Client: My target is an MGMT family protein from Neisseriales: MVSAATIKEAVYLVVAAIPSGHVMTYGDIAAMAGWPGRARMVGQLLGSLPEDTQLPWWRVVNAGRTISRRGLTGHDDLQRLILVEEGVTFETNHKIPLRYFYRPASVG

My starting nanobody is: QVQLQESGGGLVQPGGSLRLSCAASGDISKYWLLGWYRQSPGKQRELVATITRNGRTHHVYSVKGRFTISRENAKNAWYLQMNSLKPEDTGVYYCHASGRRIPDSWGQGTQVTVSS

In silico complex, binder last:
């Protein structure tokens, strides 16, 4: 049986490993952390991060390859700005091209 | 929800400087993001700069190196120092505050005009 602290640590390690200029989906993070199908759990864990966290939460996006809409203009705008600062280019439909998605098992 | 009031806008020559101030009616330390937006003629309102609760700042490329956001929690205020102003910086500047459990607050805007 795996504790909630162990699940949280595994998710945080995956998120911490996302390089600058790259993103992962909530589902990809869950699968990489050993918990495939648990995308909502990842979202809940990231949503509980302290405001001063050093974890790169802005590098996590939804399965549609867009920034999750939270209804908080400042949060969404900041996430977009930081990703652009890191070199991500958004398509006109607001999607992030697949080339920015981090695939740690795919050495290339 | 705090009330926000901008000041410091005006007419300035290219290359000049302005300092915008946002005064809040209450405690700003509870907001995780404080920011400045602008709306240029014929364009949508856009983020210019933001400062987090822990003091990290982010600026859009077009103003990086020229504009600096800062905050003074003790005065319930934050600022935008604008140097090396260009005509394309012309617009209405709005201050903005955001928190997880606090509705966003917006100022009413202050006009900045950069013209010869």
């Amino acid at each position: 049986m795996v504790s909630a602290a162990t699940i949280k640590e595994a998710v945080y390690l995956v998120v911490a490993a996302i390089p600058s200029g790259h993103v992962m989906t909530y589902g990809d993070i869950a699968a990489m952390a050993g918990w495939p199908g648990r995308a909502r759990m990842v979202g809940q864990l990231l949503g509980s991060l302290p405001e001063d966290t050093q974890l790169p939460w802005w590098r996590v996006v939804n399965a549609g390859r867009t920034i999750s809409r939270r209804g908080l203009t400042g949060h969404d705008d900041l996430q977009r700005l930081i990703l652009v600062e890191e070199g991500v280019t958004f398509e006109t439909n607001h999607k992030i091209p697949l080339r920015y998605f981090y695939r740690p098992a795919s050495v290339g | 929800q705090v009330q926000l009031q901008e000041s410091g806008g005006g007419l300035v020559q290219p290359g000049g400087s302005l300092r915008l101030s946002c005064a809040a009616s209450g405690d700003i330390s509870k907001y995780w993001l404080l920011g400045w937006y602008r709306q240029s003629p014929g364009k949508q309102r856009e983020l210019v700069a933001t400062i987090t609760r822990n003091g990290r700042t982010h600026h859009v490329y077009s103003v990086k190196g020229r504009f600096t956001i800062s905050r003074e929690n003790a005065k319930n205020a934050w600022y935008l120092q604008m140097n090396s102003l260009k005509p394309e910086d012309t617009g209405v500047y709005y201050c903005h505050a955001s928190g997880r459990r606090i509705p966003d607050s917006w100022g009413q805007g202050t006009q900045v005009t950069v013209s010869s």

Where do they meet?

Consultant: All structures and outcomes here are model predictions rather than measurements. Numbering runs sequentially along each chain, not by an antibody scheme.

The target offers an acidic loop around Glu51 and Asp52, and a helical surface from Thr73 to Glu85 that includes hydrophobic Leu78, Leu81 and Ile82. The binder's Arg53, Asn54 and Arg100 face the loop, its Leu33, Tyr37, Leu47, His58, Val60 and Asp104 meet the helical surface, and its Trp32 spans both. Each candidate is compared with its parent, the best design so far.

Client: What about Leu33 to Asn in CDR1, with His58 to Ile in CDR2?

Consultant: That is a large predicted loss. In the parent, Leu33 rests on the target's Gly74 and Leu78, while His58 covers its Leu78, Leu81 and Ile82 and hydrogen-bonds to its Glu85. The candidate cannot be placed reliably. Asn is polar and Ile offers no side-chain hydrogen bond, so either could be responsible.

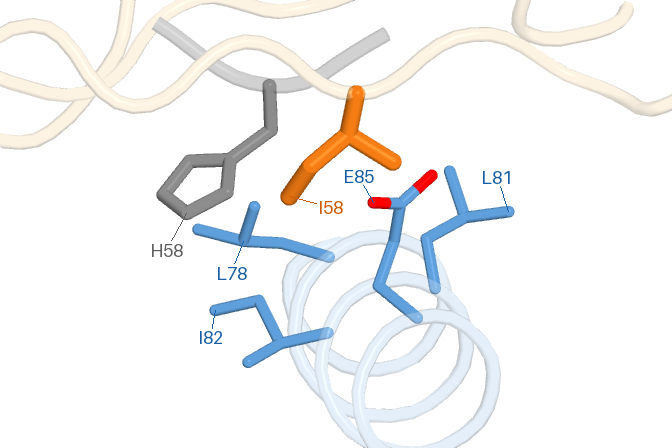
His58 to Ile, with the old side chain gray, the new one orange, and target Leu78, Leu81, Ile82 and Glu85 blue. In every panel, a dashed line is a polar contact in that particular model; only those that persist from model to model count as bonds in the text.

Client: And Gly99 to Ser in CDR3?

Consultant: It is predicted to improve binding. Glycine only grazes target Leu72, whereas serine hydrogen-bonds to target Glu51, and binder Arg100 gains contact with target His75. A small hydroxyl plausibly suits the nearby carboxylate. This candidate becomes the parent.

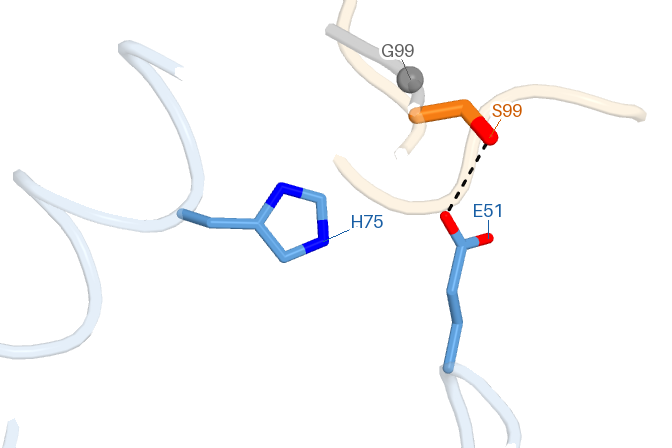
Gly99 to Ser, with target Glu51 and His75.

Client: What does Asp104 to Asn do, further along CDR3?

Consultant: It is expected to hurt badly. Asp104 lightly touches the target's Leu72, Thr73 and Gly74, and with Asn no dependable arrangement emerges. The two side chains are similar in size, so charge may matter, but such faint contacts don't explain the loss.

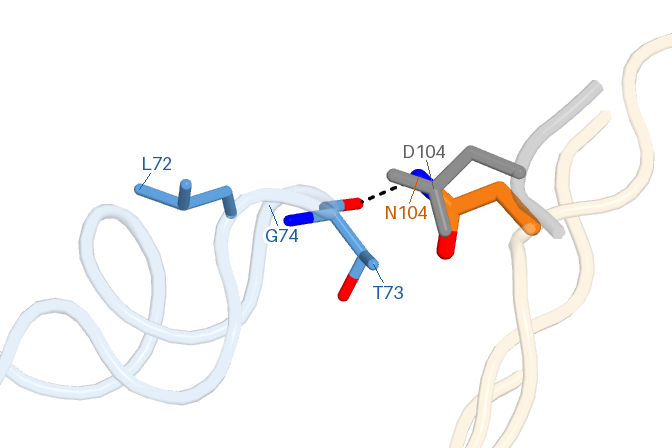
Asp104 to Asn, with target Leu72, Thr73 and Gly74.

Client: How about Ser98 to Thr, also in CDR3?

Consultant: That is predicted to be harmful. Serine skims the target's Gly74 and His75, threonine its Leu72 and Gly74, and binder Arg100 loses its packing against target His75. The extra methyl group may nudge CDR3 out of position.

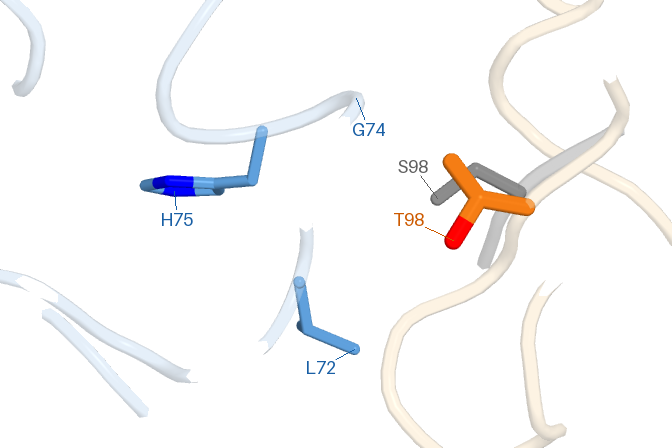
Ser98 to Thr, with target Leu72, Gly74 and His75.

Client: Suppose CDR1 takes Ser29 to Thr and Leu33 to Phe?

Consultant: The candidate is less likely to bind, by the model. Position 29 has no lasting target contact either way. Phe33 keeps target Leu78 but trades Gly74 for His75, while binder Trp32 leaves target Leu78 and binder Arg100 leaves target His75. The ring may compete with these bulky neighbours, though neither substitution is isolated.

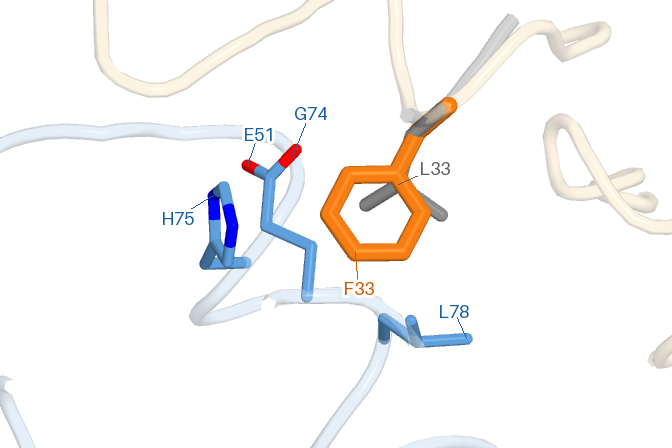
Leu33 to Phe, with target Glu51, Gly74, His75 and Leu78.

Client: And Arg100 to Tyr in CDR3?

Consultant: It is predicted to impair binding. Arginine hydrogen-bonds to the target backbone at Gly47 and Leu49. Tyrosine keeps the contacts with target Glu51 and His75, even adding a hydrogen bond to His75, but gives up Gly47, Leu49 and packing against Leu72. A flexible, positive side chain probably suits this acidic loop better.

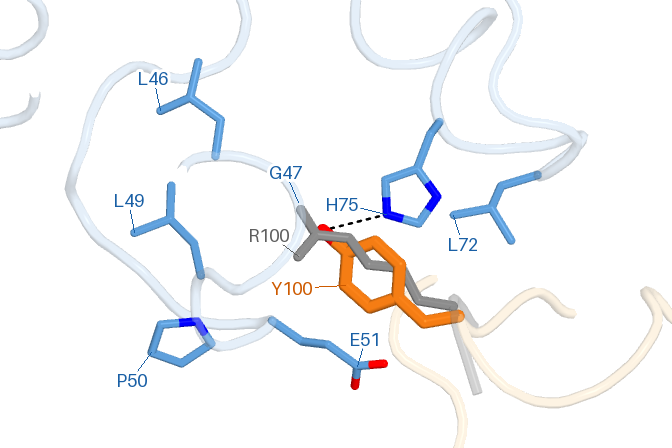
Arg100 to Tyr, with target Gly47, Leu49, Glu51, Leu72 and His75.

Client: What of Trp32 to Tyr, Arg53 to Tyr and Arg100 to Glu, one in each CDR?

Consultant: Together they bring a large predicted loss. All three parent residues engage target Glu51, Arg53 through a salt bridge, and the model finds no convincing placement for the candidate. Removing two positive charges and adding a negative one beside an acidic loop is a likely cause.

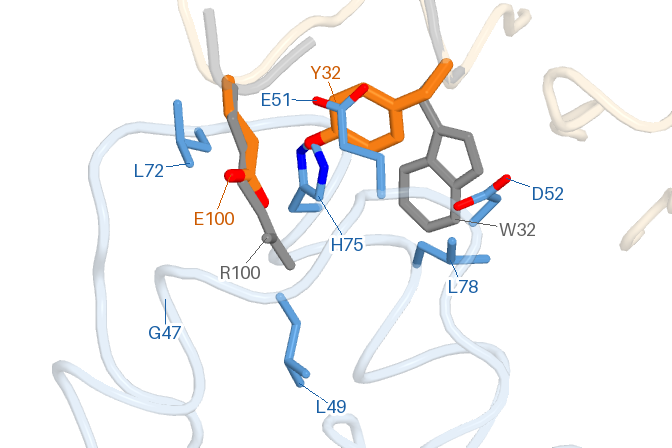
Arg100 to Glu and Trp32 to Tyr, overlaid on the parent's pose, with target Glu51, Asp52 and His75.

Client: How do Trp32 to Gly in CDR1 and Asn54 to Asp in CDR2 fare?

Consultant: The pair is expected to help. Tryptophan bonds to the backbone of target Glu51 and lies against that residue, Trp57, His75 and Leu78; glycine scarcely reaches Glu51. However, Asp54 hydrogen-bonds to target Gln54, where Asn had no steady partner. Binder Thr50 settles on target Leu78, and binder Arg53 moves its salt bridge from target Glu51 to Asp52. Removing bulk may let CDR2 sit closer, but the credit belongs to the pair, and both carry forward.

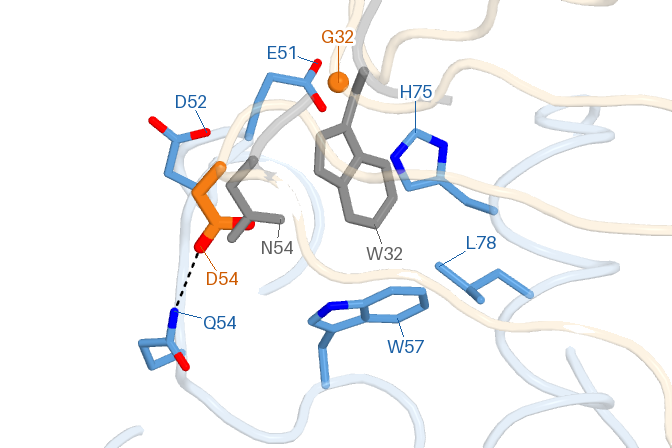
Trp32 to Gly and Asn54 to Asp, with target Glu51, Asp52, Gln54 and Leu78.

Client: What about Gly32 to Arg, with Thr50 to Val and Asp54 to Ala in CDR2?

Consultant: They are predicted to impair binding severely. Arg32 gains a salt bridge to target Glu51, but Val50 hardly reaches target Leu78 and Ala54 loses the bond to target Gln54. The binder's Arg53 also loses its salt bridge, and its Arg100 some packing. One attractive charge pair apparently cannot repay those losses.

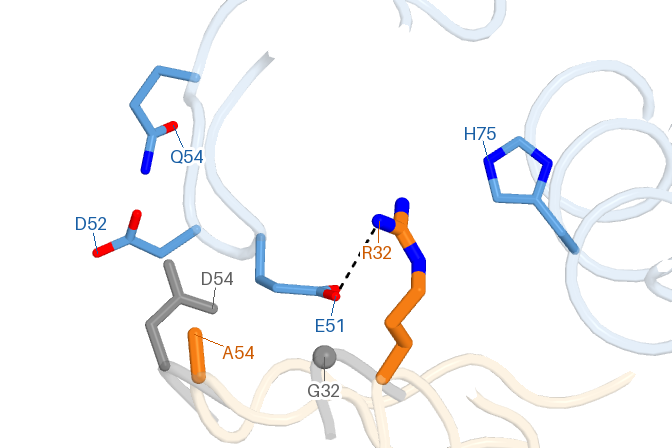
Gly32 to Arg and Asp54 to Ala, with target Glu51, Asp52, Gln54 and His75.

Client: And Gly32 to Trp, Leu33 to Phe and, in CDR2, Arg56 to Thr?

Consultant: This candidate is far less likely to bind, by the model, and its placement is uncertain. In the parent, Leu33 covers the target's Gly74, His75 and Leu78, while Arg56 only brushes the acidic loop. Adjacent rings at 32 and 33 may crowd each other, and the lost positive charge could contribute.

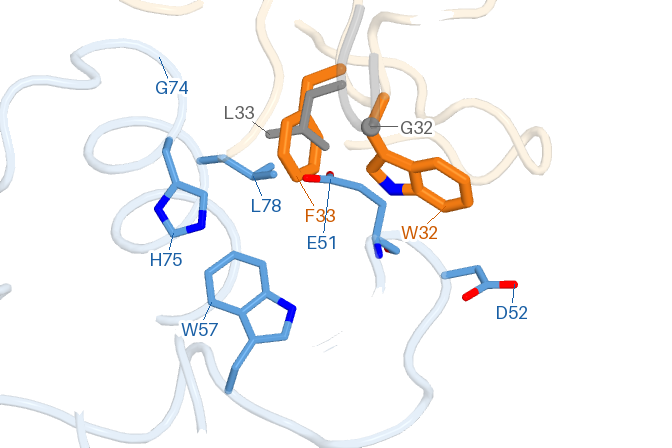
Leu33 to Phe and Gly32 to Trp, with target Glu51, Gly74, His75 and Leu78.

Client: What happens with Gly32 to Asp, plus Arg100 to Glu and Arg101 to Lys in CDR3?

Consultant: They are expected to hurt greatly. Asp32 puts a negative charge beside target Glu51. Glu100 loses arginine's salt bridge to that residue and its bond to the target's Pro50 backbone, and Lys101 makes no stable contact. Binder Ser99 also releases Glu51. Repulsion seems the likeliest explanation, despite new salt bridges elsewhere.

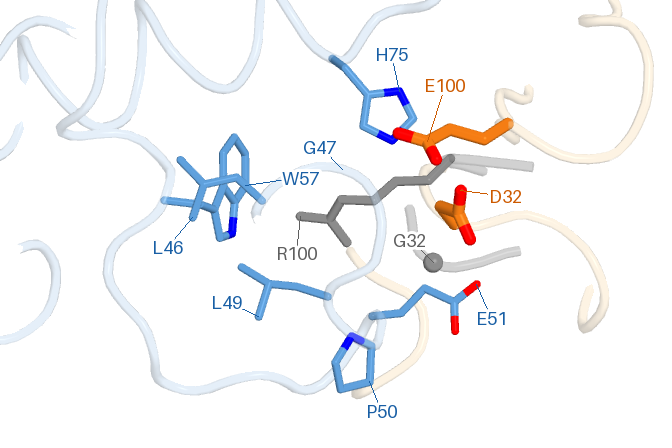
Arg100 to Glu and Gly32 to Asp, with target Gly47, Pro50, Glu51 and His75.

Client: How about Arg53 to Tyr and Asp54 to Ile, both in CDR2?

Consultant: That is a predicted loss. Both new side chains lean on target Asp52, but the salt bridge to it and the hydrogen bond to target Gln54 disappear. Packing appears a poor replacement on this polar loop, even though CDR3 gains hydrogen bonds.

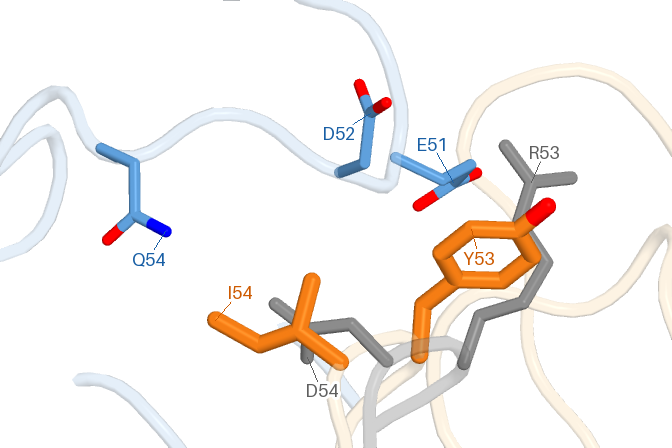
Arg53 to Tyr and Asp54 to Ile, with target Glu51, Asp52 and Gln54.

Client: And Leu33 to Phe, Ser98 to Gly and Arg100 to Lys?

Consultant: The combination is predicted to be helpful. Phe33 covers the target's Gly74, His75 and Leu78 as leucine does, and Gly98 gives up only glancing contacts. Lys100 lacks arginine's salt bridge but lies against the target's Leu49, Glu51 and His75. Binder Arg101 now bonds to the target backbone at Gly47 and Leu49, and binder Asp104 at Thr73. CDR3 may be settling more comfortably, though no substitution can be credited alone. This is the new parent.

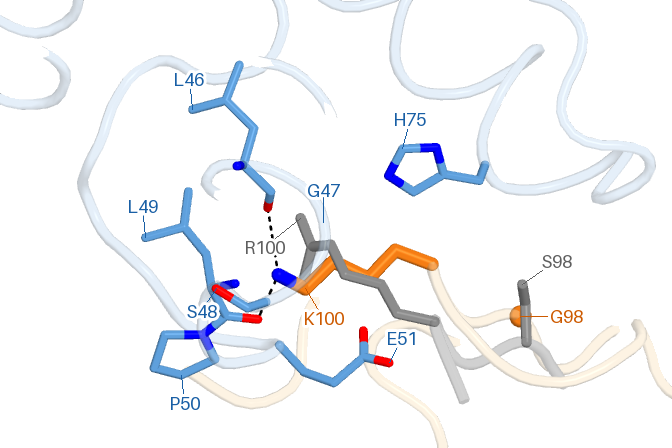
Arg100 to Lys and Ser98 to Gly, with target Gly47, Leu49, Glu51 and His75.

Client: What do Gly32 to Tyr and Phe33 to Glu do in CDR1?

Consultant: They are predicted to impair binding. Tyr32 reaches the target's Glu51, Asp52 and Leu78, and Glu33 hydrogen-bonds to its His75, but binder Asp104 loses its bond to target Thr73. Bulk at 32, or a charge against hydrophobic Leu78, may outweigh the added contacts.

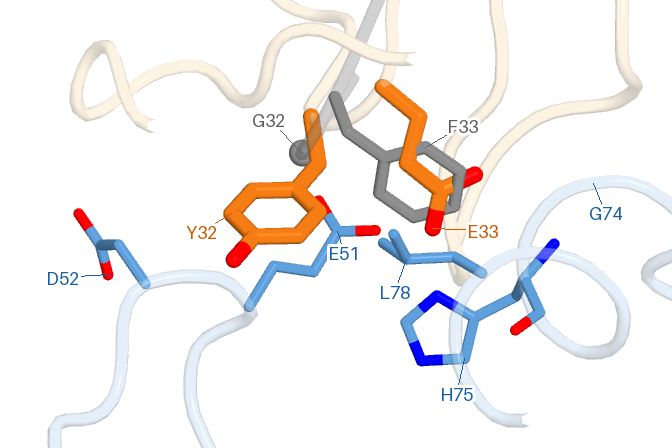
Phe33 to Glu and Gly32 to Tyr, with target Glu51, Asp52, His75 and Leu78.

Client: And Lys30 to Arg in CDR1, with His96 to Gln in CDR3?

Consultant: These are predicted to be harmless, with no clear gain, so the parent stays. Before and after, position 30 just grazes target Glu51 and position 96 target Gly74, suggesting that both are peripheral.

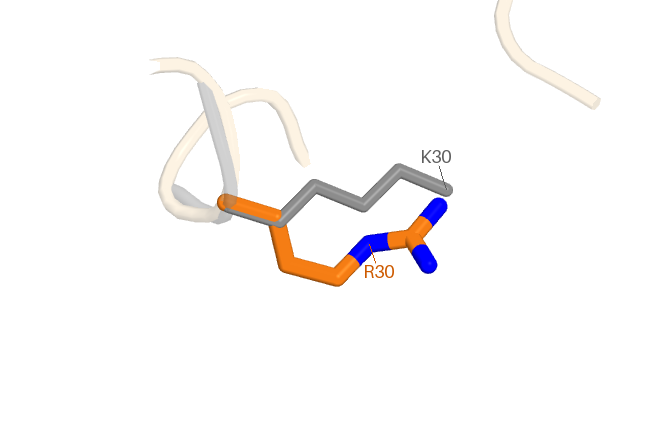
Lys30 to Arg, with no target residue near enough to draw.

Client: What about Gly32 to Trp alone?

Consultant: It is a large predicted loss. Tryptophan presses against the target's Glu51 and Asp52, but binder Arg53 loses its packing with Glu51, and binder Asp104 its bond to target Thr73. This isolates position 32: in this parent, a large ring seems to displace more useful contacts.

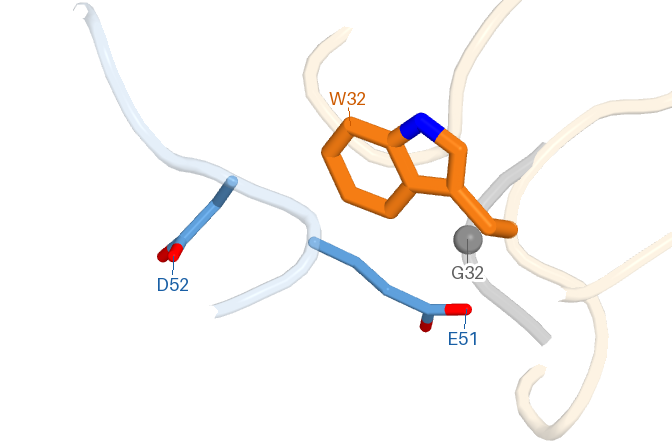
Gly32 to Trp, with target Glu51 and Asp52.

Client: How do Gly32 to Asn, Thr50 to Ser and Arg53 to Tyr compare?

Consultant: They are predicted to be very harmful. Asn32 hydrogen-bonds to target Glu51 and Tyr53 to the target's Asp52 backbone, but Ser50, lacking threonine's methyl, only skims target Leu78. The binder's Ser99 and Lys100 lose their bonds to Glu51, and its Arg101 the bond to target Gly47. The new contacts may come at CDR3's expense.

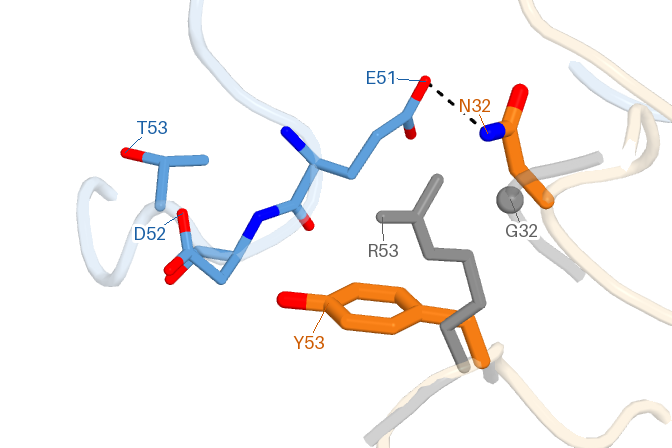
Arg53 to Tyr and Gly32 to Asn, with target Glu51, Asp52 and Thr53.

Client: And Gly32 to Val with Ser99 to Lys?

Consultant: By the model, that candidate is much less likely to bind. Val32 rests on target Glu51, while Lys99 loses serine's bond there and merely brushes target Leu72. The binder's Arg53 and Arg101 also lose contacts with the loop. Positive charge presumably helps only where it can reach a partner, though valine may share the blame.

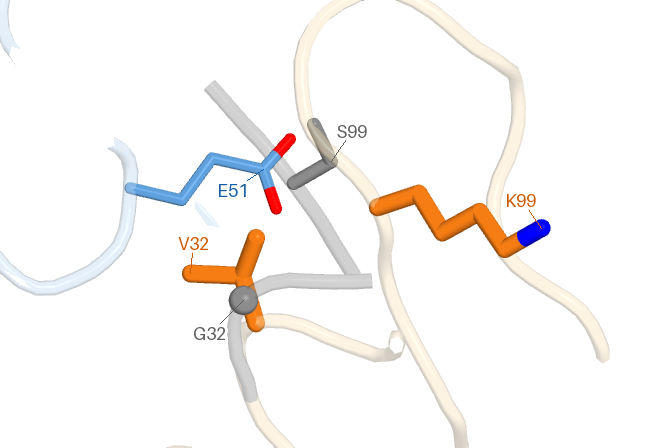
Ser99 to Lys and Gly32 to Val, with target Glu51.

Client: Which design comes out best overall?

Consultant: The one carrying Trp32 to Gly, Leu33 to Phe, Asn54 to Asp, Ser98 to Gly, Gly99 to Ser and Arg100 to Lys. It is a large predicted gain over the start, with a confidently modelled interface.

Its sequence is: QVQLQESGGGLVQPGGSLRLSCAASGDISKYGFLGWYRQSPGKQRELVATITRDGRTHHVYSVKGRFTISRENAKNAWYLQMNSLKPEDTGVYYCHAGSKRIPDSWGQGTQVTVSS

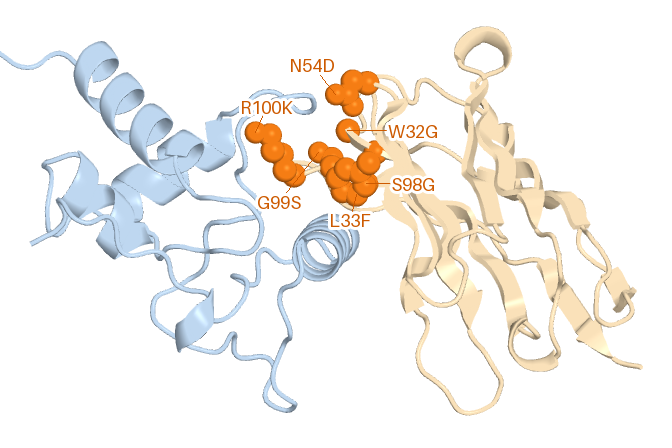
The final complex, with the target pale blue, the binder pale orange and side chains that differ from the start as orange spheres.

Client: So what does this target want from a binder?

Consultant: At the acidic loop, the predictions favor hydrogen-bond donors and well-placed positive side chains: the binder's Arg53, Ser99, Lys100 and Arg101 surround target Glu51, while its Asp54 reaches target Gln54. On the helical surface, they favor hydrophobic cover for target Leu78 and Leu81, supplied by the binder's Phe33, Leu47, Thr50, His58 and Val60. Phe33 depends on context, appearing in a gain only alongside Gly32, Gly98 and Lys100. Polar contacts border that patch, from binder Tyr37, His58 and Asp104 to target Asp77, Glu85 and the Thr73 backbone, respectively.

The predictions also favor keeping glycine at binder position 32 and aspartate at 104. They disfavor acids facing target Glu51, tyrosine at binder positions 53 or 100, threonine at 98 and polar residues at 33, though several of these lessons rest on combined substitutions. Above all, they argue against adding a contact that costs neighbouring residues theirs.